An aspartate on one of the target's helices sits against a run of binder serines, which offer it hydrogen bonds. The target is a YozE SAM-like domain-containing protein from Lentilactobacillus, and the binder is a 118-residue nanobody. All structures and binding effects described here are predicted by computation, and none is measured.

Target sequence: MDFYNWLMRFKDVSLPIGDLARDAKSDRSFPKGNLDWETLEKYIKSVNPQNPELEIVRNAFNYYLAEKSR

Starting nanobody: EVQLVESGGGLVQPGGSLTLSCAASGSISIYGRLAWYRQAPGKKRELVAGISSSGYTYYMDSVKGRFTISRDNAKNSVYLQMNSLRAEDTAVYYCAAIKSFLTTDWYWGQGTLVTVSS

Co-folded model of the target and the binder:
Amino acid sequence: MDFYNWLMRFKDVSLPIGDLARDAKSDRSFPKGNLDWETLEKYIKSVNPQNPELEIVRNAFNYYLAEKSR
Amino acid sequence: EVQLVESGGGLVQPGGSLTLSCAASGSISIYGRLAWYRQAPGKKRELVAGISSSGYTYYMDSVKGRFTISRDNAKNSVYLQMNSLRAEDTAVYYCAAIKSFLTTDWYWGQGTLVTVSS
């Protein structure tokens, strides 16, 4: 399961990860498929270089990687 | 499209307090983020504080513990409580309605001036 599809599990959650999921759902260009952090970080910064929620994205991606490794 | 009008700016002494208000012409509940930005003369506009639709708040480091962002969806309003003001806080403050930090669909108010000076 890729990060985008994993993240969609949270689209109805009233927490910061849910805010991210809703953003990603509305973004036609959000990266899908096999993805590393460097590629995701570059994408986020290309849209908004000073995105104040980059740490939220990093934490979500780390949880995804931890789940994926089980 | 939403229209935003800031108010509450003015002249205040160092250590003083101000409350900024931002009134929206329509429902603010459809925006994933509401934020205050500021711009001092000769500087880039910078994020001061934001609040998400989930209620998550975030602040630039220099204002943490001094500023508080809040929202009132029933009044379609966003507030910034500014305490312990410093000369470095002097700027034009802008309210922003943001559908997503992953898009460019952002709406801005015209700004309200805050001057911190003795």

Residues are numbered sequentially along each chain, not by an antibody scheme. The aspartate is target D19, and the serines are S52, S53 and S54 in the binder's CDR2 loop. Each mutant is made from the baseline, meaning the best design so far, and compared with it. A replacement is carried forward only if it improves on that baseline.

Begin with Y56D, in CDR2, where the binder's tyrosine rests against target P16 and I56. The mutant is predicted to bind far less strongly than the baseline. It yields no reliable model of the complex, so its contacts are unknown. A small, charged carboxylate is probably a poor partner for these nonpolar side chains, especially at a site that is already acidic.

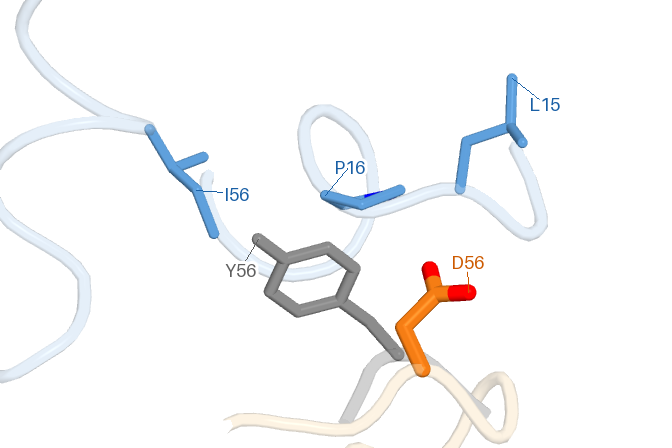
Y56D laid onto the earlier design's pose, with the old side chain in gray, the new one in orange, and target L15, P16 and I56 in blue. Here and below, any dashes link polar atoms that lie close in one sampled model; the text counts only contacts that most of the models share.

R33N replaces a CDR1 arginine that forms salt bridges with target D23 and E53. Introduce it and what you get is a steep decline in predicted binding. No dependable binding arrangement emerges. Asparagine is much shorter and uncharged, and it may give up the salt bridges without reaching far enough to offer anything in exchange.

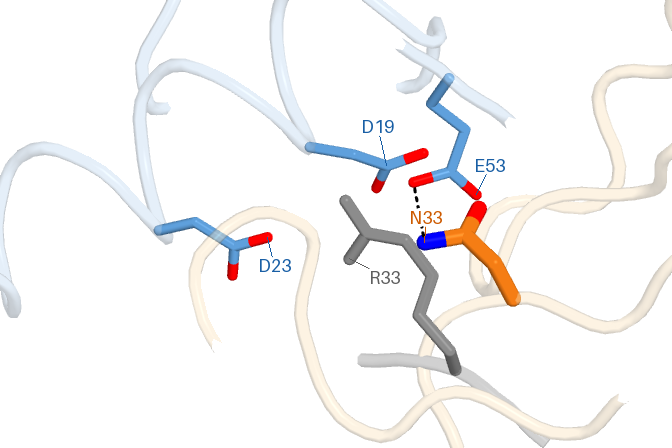
R33N beside target D19, D23 and E53.

S54D alters a CDR2 serine that touches target S14 and L15 and hydrogen-bonds to D19 through both backbone and side chain. The computed result is a loss of binding relative to the baseline. The mutant cannot be placed with confidence, but the chemistry suggests a cause: a hydroxyl that donates a hydrogen bond to D19 becomes a carboxylate that would repel it.

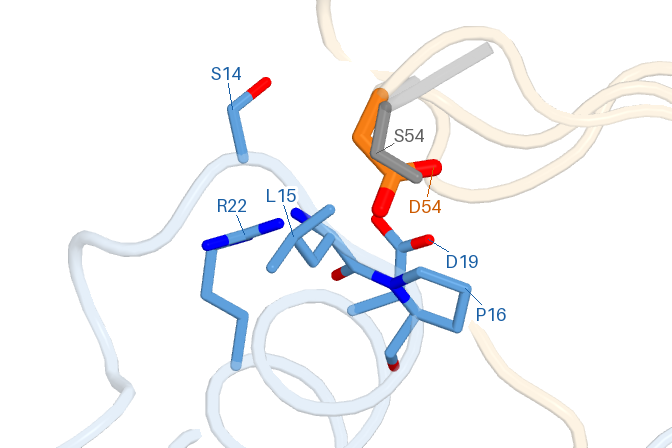
S54D laid onto the earlier design's pose, near target S14, L15, P16, D19 and R22.

Binder Y58, also in CDR2, lies against target P52 and E53 and hydrogen-bonds to E53. The predicted consequence of Y58N is weakened binding. How this mutant would sit is unclear. Asparagine can still form hydrogen bonds, but it presumably lacks the reach and broad face with which tyrosine covers the proline.

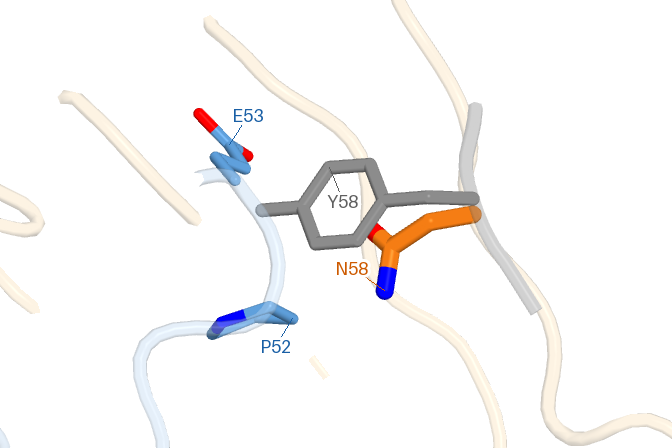
Y58N with target P52 and E53.

F101H changes a CDR3 phenylalanine that nestles against target N51, P52 and E53. The mutant's modelled grip on the target is looser than before, and no trustworthy structure accompanies it. Histidine keeps a flat ring, but a smaller and more polar one, which may fill this space less well and cost more to remove from water.

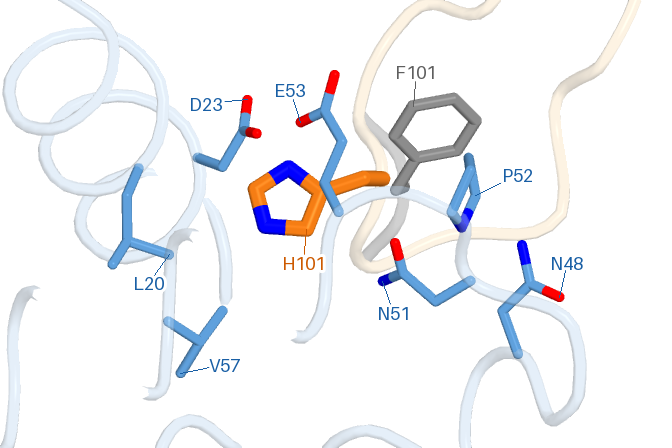
F101H among target residues including D23, N51, P52 and E53.

Back in CDR2, S52R replaces a serine that hydrogen-bonds to target D19. The prediction is that S52R is detrimental to binding, with the geometry of the complex left unresolved. A positive charge beside an aspartate looks attractive on paper, but arginine is probably too long for a position where serine already reaches its partner.

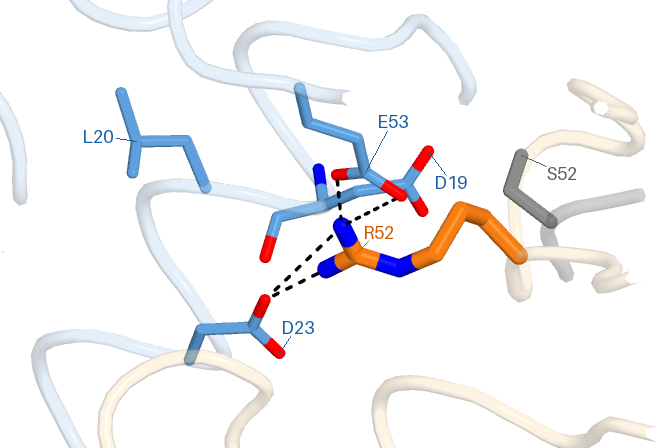
S52R near target D19, L20, D23 and E53.

Y56I puts a branched hydrocarbon in place of the binder ring that contacts target P16 and I56. This mutant is expected to bind less strongly than the baseline, and its contacts cannot be read reliably. Nonpolar character alone seems insufficient here, perhaps because isoleucine branches close to the backbone and has no flat face to lay on the proline.

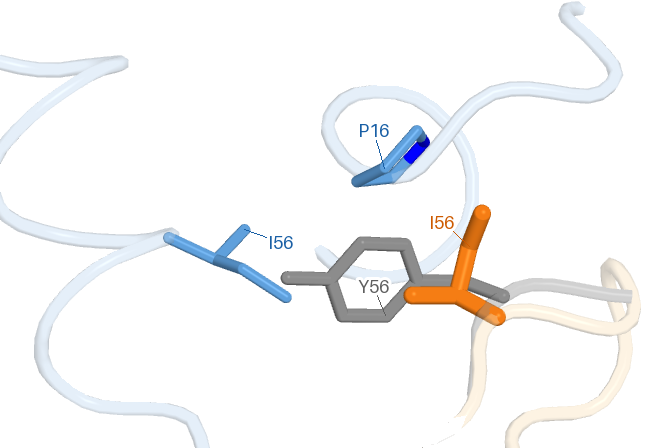
Y56I with target P16 and I56.

Y56A trims the same tyrosine, the partner of target P16 and I56, to a methyl group. Make this replacement and predicted binding declines, again without a convincing complex. Alanine probably leaves the patch uncovered. The penalty is milder than with aspartate, which suggests that Y56D suffers from its charge as well as from the missing ring.

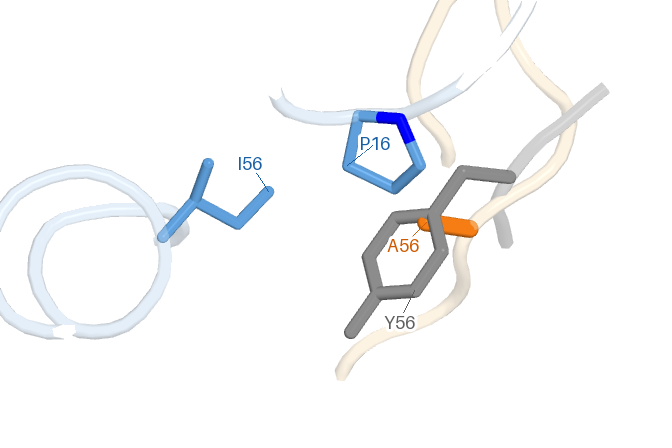
Y56A with target P16 and I56.

L34V shortens a CDR1 leucine that has no lasting contact with the target. The result is a predicted loss relative to the baseline, with no well-defined bound arrangement. Contacts do not explain this outcome, although the leucine could help support the loop that carries binder R33.

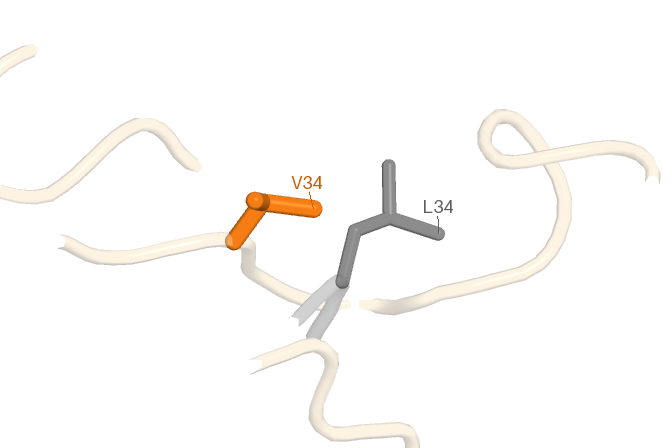
L34V, with no target residue close enough to be drawn.

G55R adds a long, positive side chain at a CDR2 glycine that makes no consistent contact with the target. The computed consequence is roughly preserved binding, so glycine stays. The arginine finds no stable partner either. Elsewhere, binder L102 gains contact with target A24, while binder Y58 loses its hydrogen bond to target E53. These shifts may offset each other, or may simply matter little.

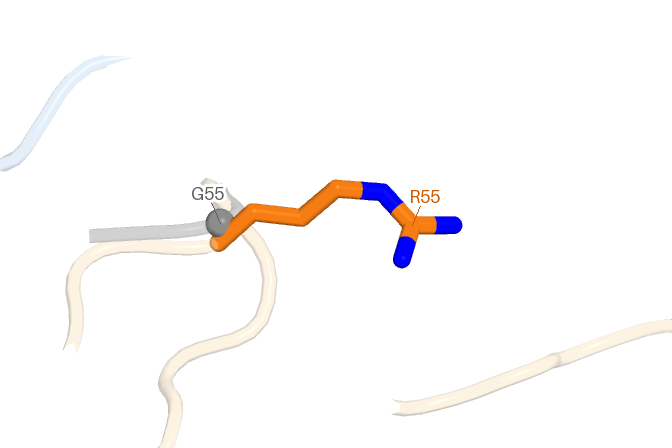
G55R, with no target residue near enough to appear.

S53Q lengthens the middle serine of the CDR2 run, which hydrogen-bonds to target D19. The mutant's predicted grip is tighter than before, and S53Q joins the baseline. Glutamine hydrogen-bonds to target R22 instead of D19. Its longer reach and amide oxygen suit an arginine partner, and the likely benefit is that the loop engages another target residue while the flanking serines remain available to D19.

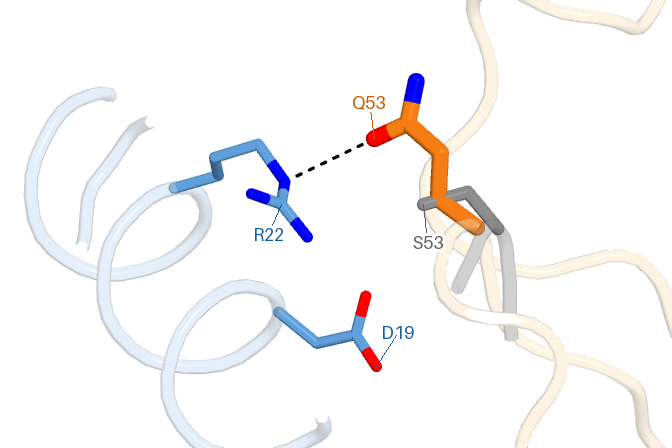
S53Q beside target D19 and R22.

Q53K exchanges that glutamine, with its hydrogen bond to target R22, for lysine. Relative to the new baseline, it is predicted to be detrimental to binding. The lysine makes no persistent contact with the target, and binder F101 loses touch with target N51. Lysine's charged amine cannot accept a hydrogen bond from arginine and would tend to repel it, so glutamine's advantage seems to involve its amide as well as its length.

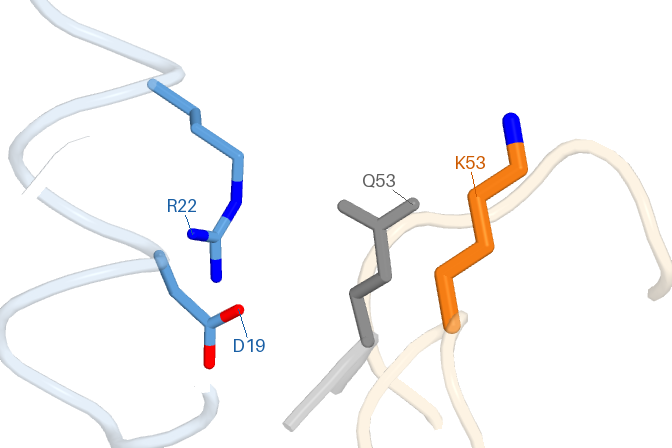
Q53K beside target D19 and R22.

R33H places histidine at the CDR1 position where arginine forms salt bridges with target D23 and E53. The mutant is predicted to bind far more strongly than the baseline, and R33H is carried forward alongside S53Q.

Histidine hydrogen-bonds to D23 and lies against both D23 and E53. Binder framework residues R45 and L47 gain backbone hydrogen bonds to target Q50, and binder S52 now presses against target D19, although binder S100 gives up a hydrogen bond to the D23 side chain. One reading is that the compact ring lets the nanobody settle closer while still engaging the acidic pair. Shortening alone is unlikely to be the explanation, given how asparagine fares at this position.

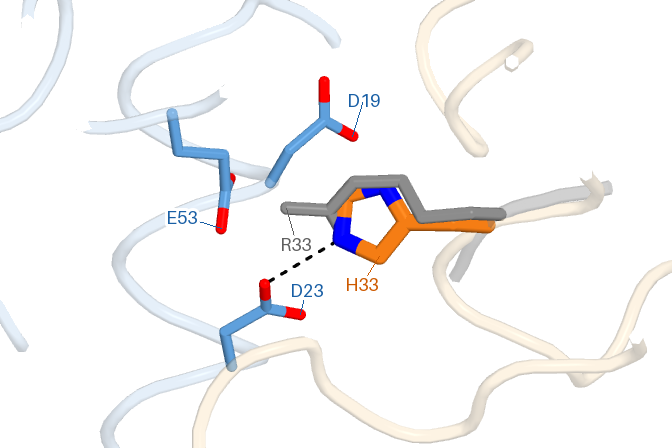
R33H with target D19, D23 and E53.

F101L replaces the CDR3 ring that contacts target N51, P52 and E53, at a residue whose backbone now hydrogen-bonds to target D23. Introduce it and you get a large drop in predicted binding. Leucine retains only the E53 contact among these, and its backbone bonds to target N48 instead. Binder T103 also loses contact with target S26. Taken with F101H, this suggests that a large, flat, nonpolar ring both fills the space and helps position CDR3.

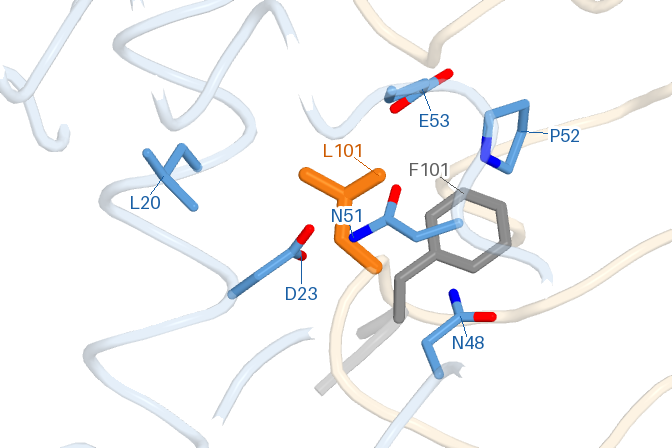
F101L among target L20, D23, N48, N51, P52 and E53.

Next door in CDR3, S100H enlarges a serine that touches target D23 and hydrogen-bonds to its backbone. The modelled result is a heavy loss of binding relative to the baseline. No credible bound structure is available. A serine that reaches the target's backbone must lie close to the surface, so there is probably too little room for a ring.

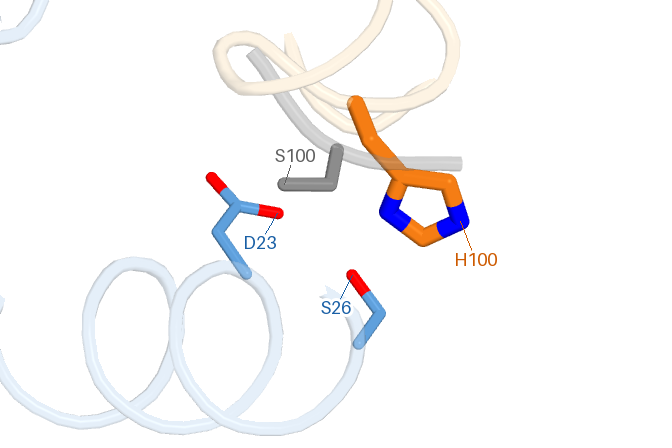
S100H near target D23 and S26.

Y56N puts a neutral amide where the CDR2 tyrosine meets target P16 and I56. The predicted consequence is essentially preserved binding, and the baseline keeps its tyrosine. Asparagine holds on to P16 but not I56. Its flat, uncharged amide may cover the proline adequately where aspartate, isoleucine and alanine do not. Those mutants lack S53Q and R33H, however, so the present baseline may also just depend less on this position.

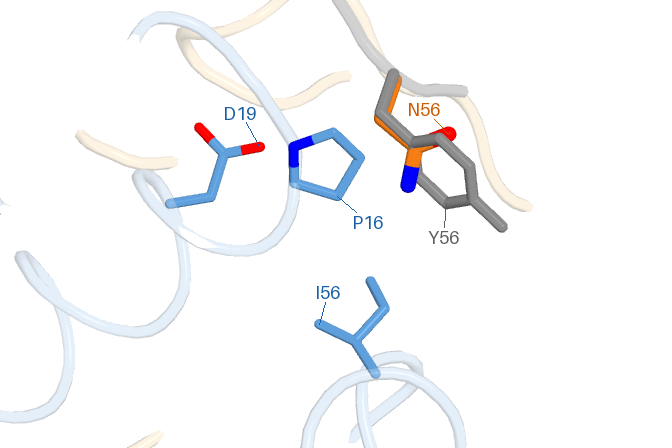
Y56N with target P16, D19 and I56.

S52T adds a methyl group to the CDR2 serine that both touches and hydrogen-bonds to target D19. The mutant's computed grip is far looser than before. Threonine keeps the hydrogen bond but loses the close packing. Binder H33 gains contact with target D19 and loses it with E53, and the backbone bonds from binder R45 and L47 to target Q50 disappear. The extra branch appears to shift the nanobody's seating, so a replacement can preserve its own hydrogen bond and still disturb distant ones.

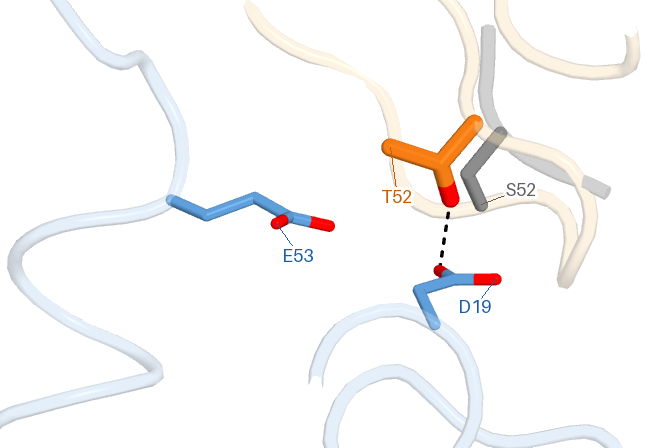
S52T beside target D19 and E53.

S52N offers an amide in place of the same serine hydroxyl, which is tucked against target D19 and bonded to it. It is predicted to be severely detrimental to binding, and the mutant's placement is uncertain. Arginine, threonine and asparagine can all donate hydrogen bonds, yet all are larger than serine and all fare worse, which points to limited space at binder position 52.

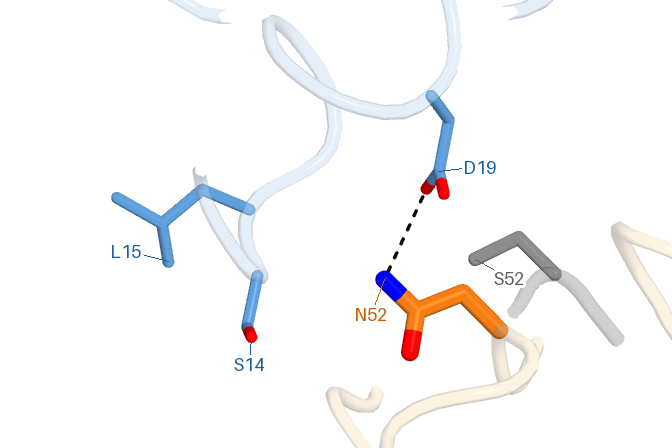
S52N near target S14, L15 and D19.

L102R introduces a positive charge at a CDR3 leucine surrounded by target D23, A24, D27, F30 and I44. The mutant is expected to bind far less strongly than the baseline, and it gives no reliable picture of the interface. Despite the nearby aspartates, A24, F30 and I44 form a nonpolar surface that probably suits leucine much better than a long, charged side chain.

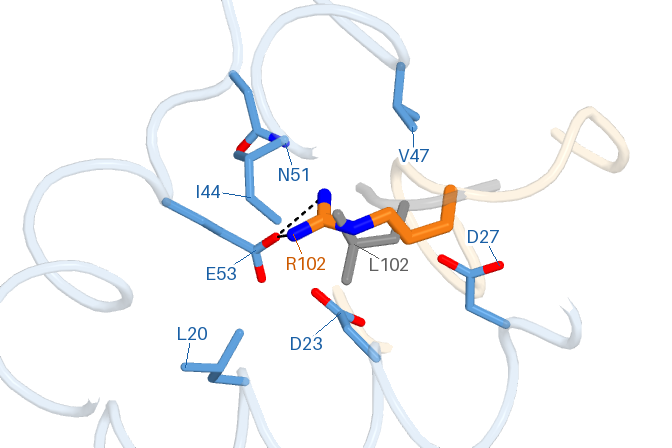
L102R among target residues including L20, D23, D27, I44 and V47.

The best design overall carries S53Q and R33H. It is predicted to bind far better than the starting nanobody, and its interface is modelled with confidence.

Final nanobody: EVQLVESGGGLVQPGGSLTLSCAASGSISIYGHLAWYRQAPGKKRELVAGISQSGYTYYMDSVKGRFTISRDNAKNSVYLQMNSLRAEDTAVYYCAAIKSFLTTDWYWGQGTLVTVSS

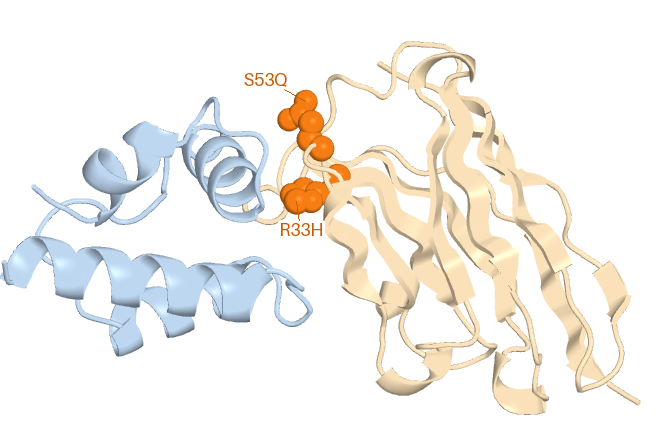
The whole final complex, with the target in pale blue, the binder in pale orange, and the side chains changed by R33H and S53Q as orange spheres.

For this target, the predictions favor a close fit around the acidic residues D19, D23 and E53 over added positive charge. At binder position 33 they prefer histidine, which engages target D23 and E53 and is accompanied by framework backbone bonds to target Q50. They favor small serines at binder positions 52 and 54 to hydrogen-bond with target D19, another at 100 for the backbone of target D23, and glutamine at 53 to reach target R22.

Around that polar center, the predictions favor phenylalanine at binder position 101 against target N51, P52 and E53, tyrosine at 58 over target P52, and leucine at 102 against target A24, F30 and I44. Binder position 56 is served by tyrosine against target P16, with asparagine tolerated in the improved design. The replacements to avoid in the binder are aspartate at 54 or 56, isoleucine or alanine at 56, extra bulk at 52 or 100, positive charge at 53 or 102, asparagine at 33 or 58, smaller side chains at 101, and valine at 34, even though the leucine there makes no steady contact with the target.